The target was a DUF3990 domain-containing protein from bacteria.

Target sequence: MTLYHGSNMAIDKIELACCKPHKDFGQGFYLTDIYEQAANMARRRVSIVGKGRAIVTSFGIEEQVLNDGTLNVLKFDKPTAAWAEFILLNRDIRQPDIHHSYDVVIGPVADDGVAFQLDRYLEGIITMNELVRQLTYRKLNKQYYFGTERSIACLQHFGVVQTP

Starting binder sequence: MISLQELYRRFRRYRNAASERARELFERAKRELIEGAEERGLTHLARYIRSLTKESTDLDGLRPFFEDLVYDYEEEQR

All structures and binding effects described here were inferred by computation rather than observed.

The first candidate replaced R with V at position 9, in the binder's first helix, and was predicted to be deleterious. The arginine had rested against target D119 and formed a salt bridge with target E123, whereas valine only grazed D119. A short, uncharged side chain probably suited this acidic patch less well. The starting design remained the current lead.

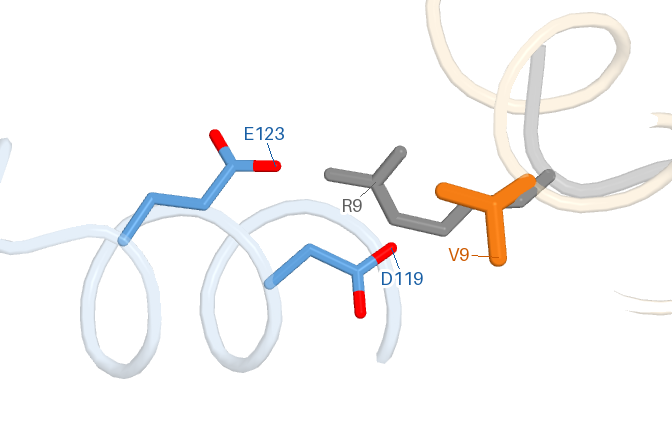
R to V at position 9, with the old side chain in gray, the new one in orange, and target D119 and E123 in blue. Here and below, any dashes link polar atoms that lie close in one sampled model; the discussion ignores those that don't recur across predictions.

The replacement of A to E at position 17, in a binder loop, came out ahead in the prediction. Alanine had made no lasting contact, but glutamate lay against target F116, perhaps because its methylene groups could reach the aromatic ring. Binder D60 also gained a backbone hydrogen bond with target D112, and binder F65 met target I48. This candidate became the current lead.

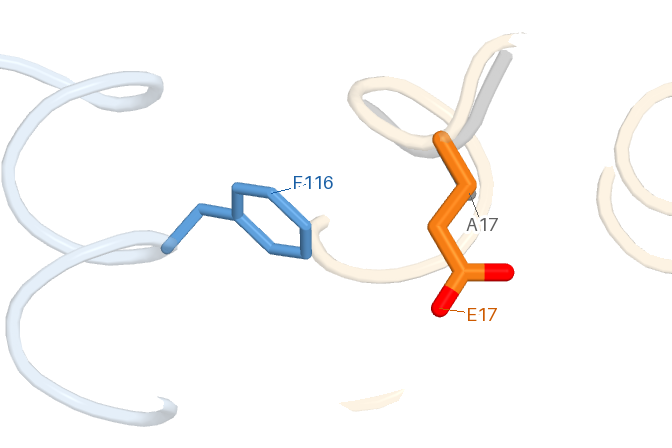
A to E at position 17, beside target F116.

In the first helix, N to H at position 16 was predicted to be neutral. Histidine preserved the hydrogen bond to target D112 and the contact with F116, while adding packing against D112 and G113. The extra contact brought no evident benefit, and asparagine was retained.

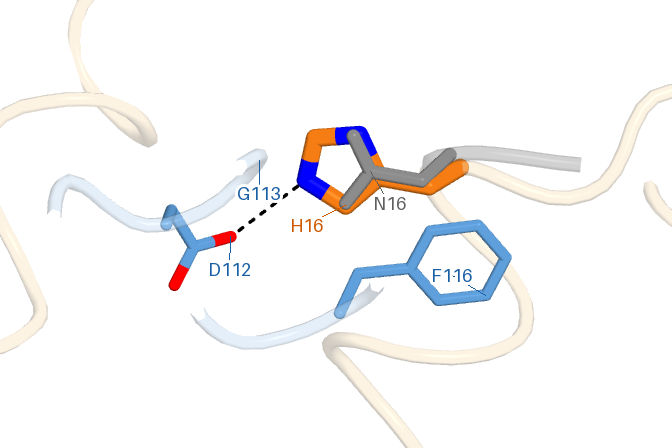
N to H at position 16, with target D112, G113 and F116.

Lengthening a loop side chain, D to E at position 60, left the prediction level and was not adopted. Aspartate had shared a backbone hydrogen bond with target D112 but sat near the like charge of D111. Glutamate only brushed target R44 and D111, while binder L45 gained a backbone bond with target I48. These gains and losses may have cancelled.

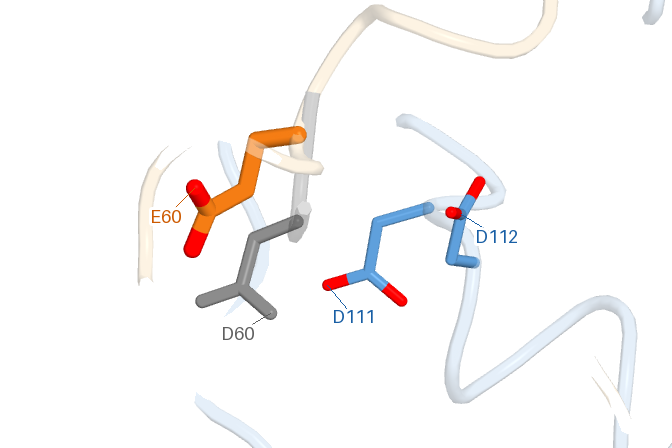
D to E at position 60, with target D111 and D112.

The candidate carrying Y to N at position 8 came out behind in the prediction and was discarded. From the first helix, tyrosine had hydrogen-bonded to target D112, which the shorter asparagine apparently could not reach. Binder R12 also exchanged its salt bridge with target D119 for one with D112 and left target A115, so the cost may have extended to a neighbouring side chain.

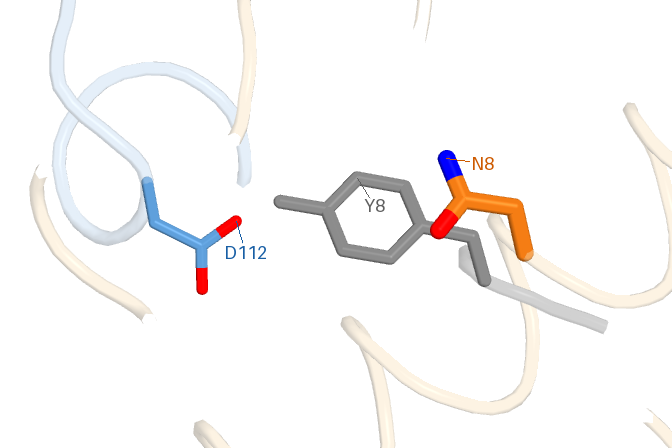
Y to N at position 8, with target D112.

The replacement of N to Q at position 16 was predicted to be tolerated, but was not kept. Glutamine lay against target G113 and F116 without the hydrogen bond to D112. That bond therefore seemed dispensable, while contact with F116 was common to asparagine, histidine and glutamine.

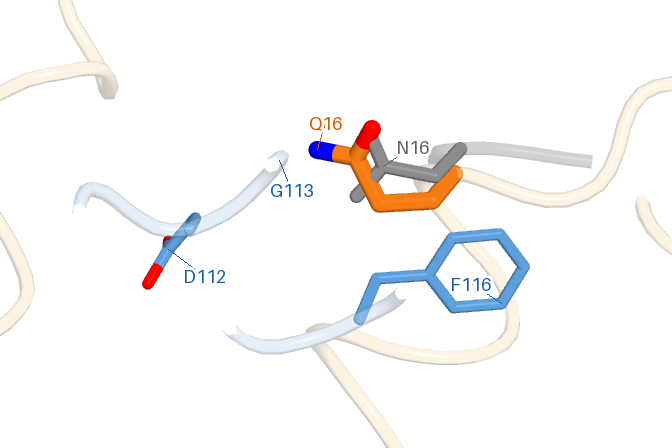
N to Q at position 16, alongside target D112, G113 and F116.

No predicted difference followed from D to E at position 58. Either acid made only glancing contact with target R44 from this loop, so the added length found no new partner. The current lead stood.

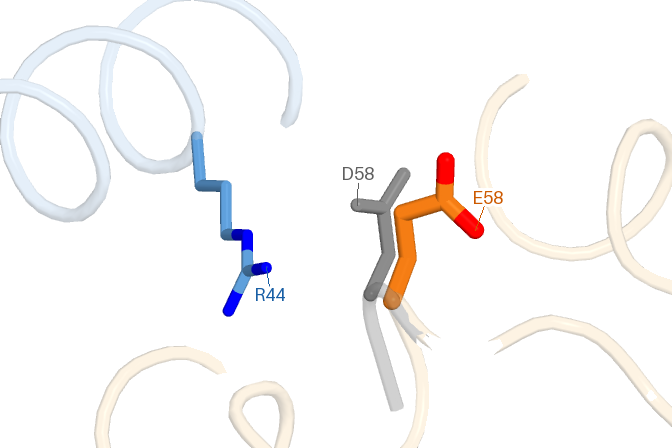
D to E at position 58, with target R44.

In the fourth helix, R to Y at position 63 was predicted to be neutral. Arginine had formed a salt bridge with target D24 and a hydrogen bond to the A110 backbone, but lay close to the positive target R91. Tyrosine instead hydrogen-bonded to R91 and also contacted target D111, D112 and A115. Relief of repulsion may have offset the lost bonds, and arginine stayed.

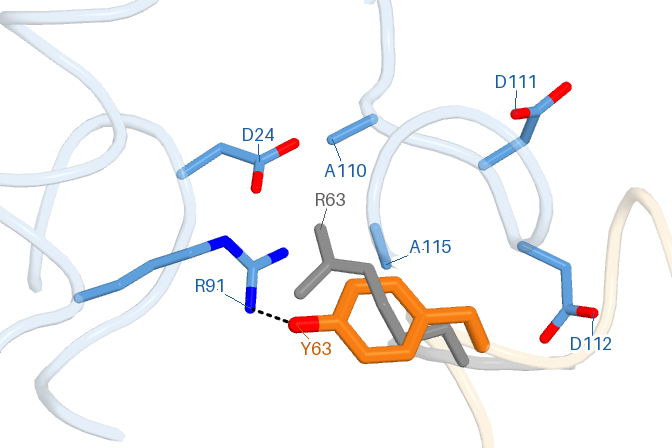
R to Y at position 63, among target D24, R91, A110, D111, D112 and A115.

The adjacent replacement, L to D at position 62, came out even in the prediction and was set aside. Leucine had only skimmed target R44 and I48. Aspartate formed a salt bridge with R44 but approached the acidic target D112, plausibly balancing attraction with repulsion.

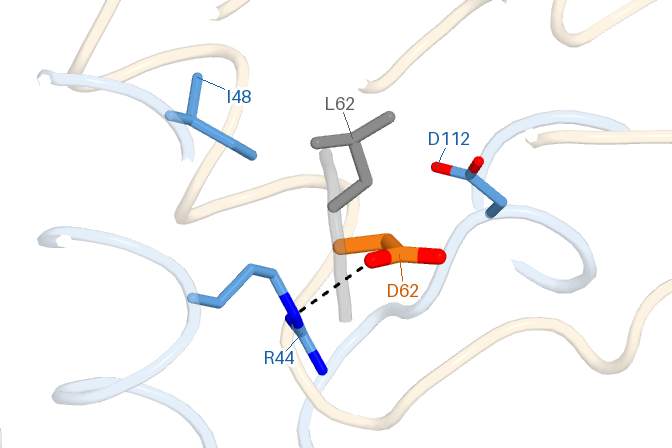
L to D at position 62, with target R44, I48 and D112.

Truncation from R to A at position 63 was predicted to be tolerated. Alanine touched target D112 and gave up the arginine's interactions with target D24, R91 and A110. Together with the tyrosine result, this suggested that the well-connected arginine contributed little on balance. The current lead was unchanged.

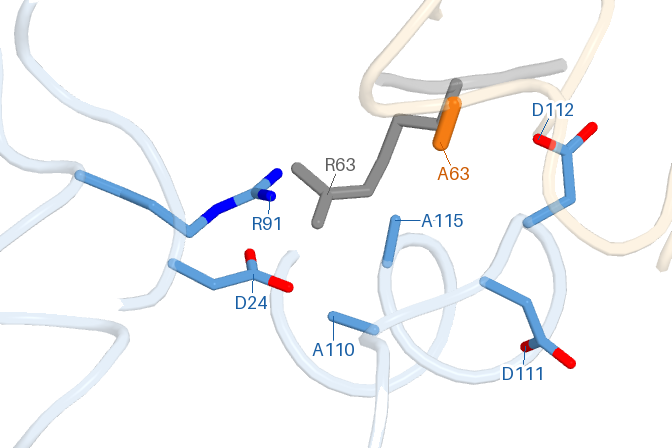
R to A at position 63, among target D24, R91, A110, D111, D112 and A115.

In the third helix, Y to F at position 48 was predicted to be neutral and was not carried forward. Removing the hydroxyl cost the hydrogen bond to target R44 and the contact with S47, but the ring still leaned on target R44 and I48. The hydroxyl thus appeared inessential.

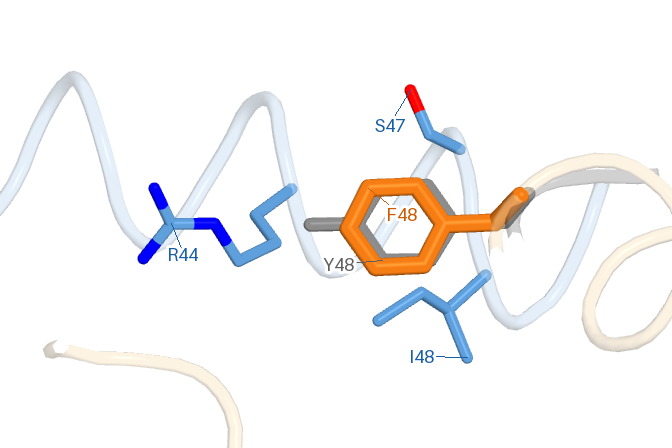
Y to F at position 48, with target R44, S47 and I48.

A candidate combining L to P at position 59, in a loop, with L to V at position 69, in the fourth helix, was predicted to be beneficial. Neither new residue made much contact: proline lay at the edge of target R44 and N141 instead of D112, and valine reduced the leucine's packing on target I48 to a light touch on I48 and V49. However, hydrogen bonds appeared from binder D60 to target N141, from the binder G61 backbone to target R44, and between the backbones of binder L45 and target I48. Proline may have favored a better-fitting loop shape, although neither replacement was tested alone. Both entered the current lead.

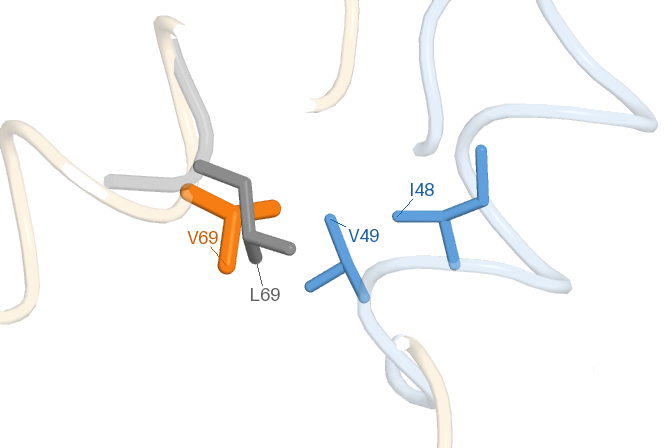
L to V at position 69, with target I48 and V49.

With Y to E at position 48, the prediction was essentially unchanged. Glutamate turned the hydrogen bond with target R44 into a salt bridge, bonded to target S47 and still met I48, while binder L45 lost its backbone bond. An aromatic ring seemed unnecessary here, though tyrosine was retained.

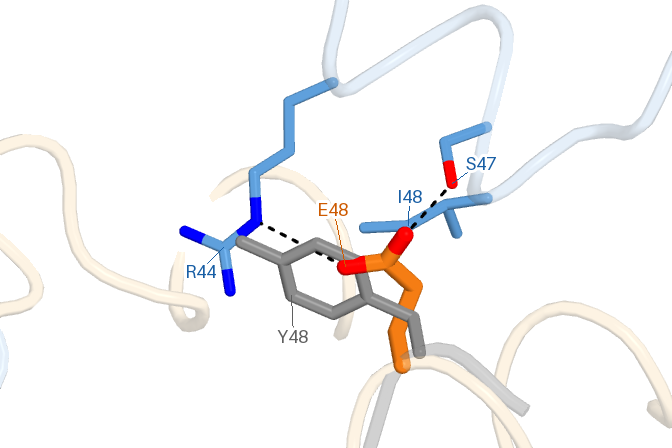
Y to E at position 48, beside target R44, S47 and I48.

Pairing Y to V at position 48 with L to F at position 62 was predicted to be damaging. Both new side chains contacted target I48, but the tyrosine's hydrogen bond to target R44 disappeared, as did the bonds from binder D60, G61 and L62 to target N141, R44 and D112, respectively. Nonpolar contact apparently could not compensate for this polar network. The effect could not be assigned to either replacement, and both were dropped.

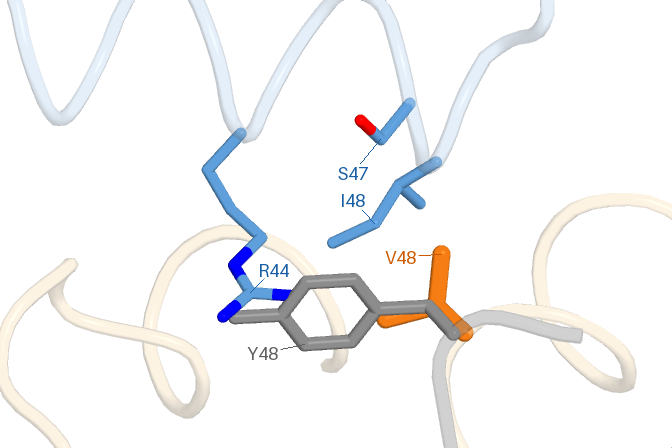
Y to V at position 48, with target R44, S47 and I48.

The replacement of R to Q at position 15, in the first helix, came out behind in the prediction and was rejected. Arginine had only marginal contact with target D112, and glutamine had no persistent partner, so direct contacts explained little. Weaker long-range attraction may have contributed, as may the loss of the backbone hydrogen bonds from binder G61 and L62.

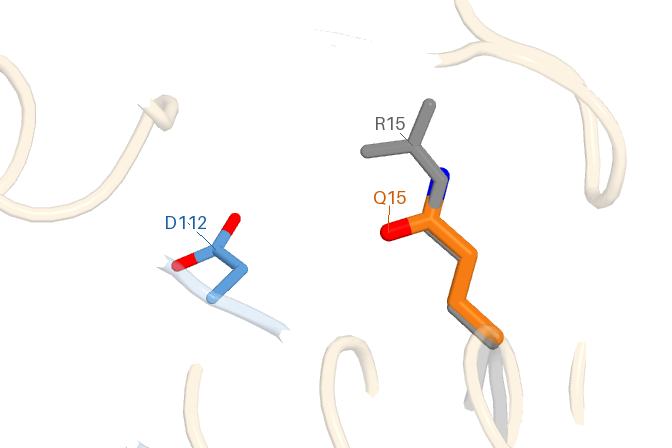
R to Q at position 15, with target D112.

In the fourth helix, F to A at position 65 was predicted to be advantageous. Phenylalanine had pressed against target M41, R44, R45 and I48, whereas alanine met only R44. Binder L62 and R63 lost backbone bonds to target D112, but binder Y48 and V69 settled against target R44 and I48, respectively, and binder E67 gained a salt bridge with target K23. Removing the bulky ring may have let the helix seat better. Alanine joined the current lead.

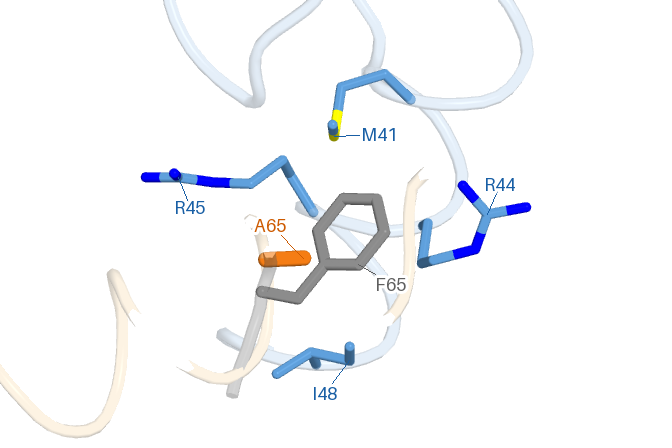
F to A at position 65, with target M41, R44, R45 and I48.

Near the binder's amino terminus, I to T at position 2 was predicted to be beneficial and was kept. Neither residue made sustained contact with the target. Binder D58 newly nestled against target D111 and D112 and hydrogen-bonded to the D112 backbone, but the contacts did not reveal how position 2 could have caused this.

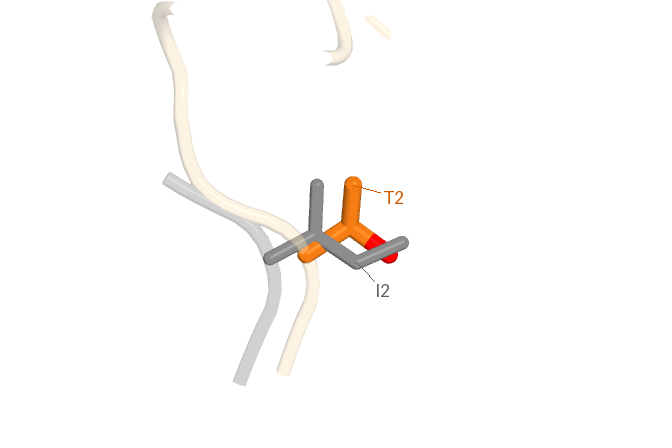
I to T at position 2, with no target residue close enough to be drawn.

This candidate was the best overall, with a confidently modelled interface, and came out far ahead of the start in the prediction. It carried I to T at position 2, A to E at position 17, L to P at position 59, F to A at position 65 and L to V at position 69.

Final binder sequence: MTSLQELYRRFRRYRNEASERARELFERAKRELIEGAEERGLTHLARYIRSLTKESTDPDGLRPAFEDVVYDYEEEQR

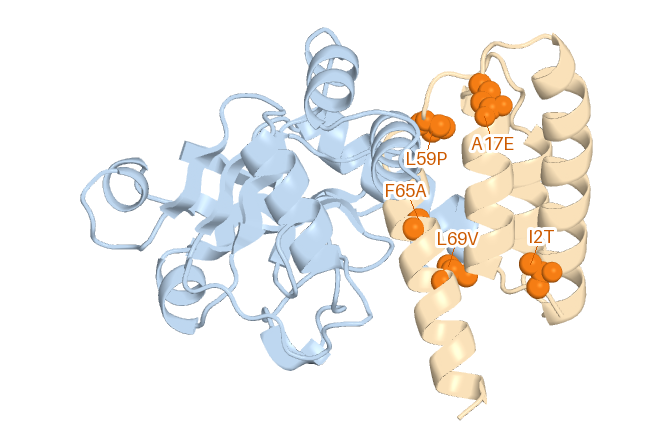
The whole final complex, with the target in pale blue, the binder in pale orange and the side chains that differ from the start as orange spheres.

Taken together, the predictions favored long polar side chains facing the target's acidic D112 and D119: tyrosine at binder position 8 and arginines at 9 and 15, alongside the untested R12. Shorter, uncharged residues at 8, 9 and 15 were disfavored. Glutamate at binder position 17 was preferred to alanine beside target F116. Around target R44 and I48, the predictions favored a small residue at binder position 65 and the combination of P59 and V69, while disfavoring V48 paired with F62. Binder positions 16 and 63 were permissive, and position 48 accepted an aromatic ring or glutamate. Binder E67, D68 and D72 complemented the target's basic K20, K23, R45 and R91 in the model, although no replacement probed their importance.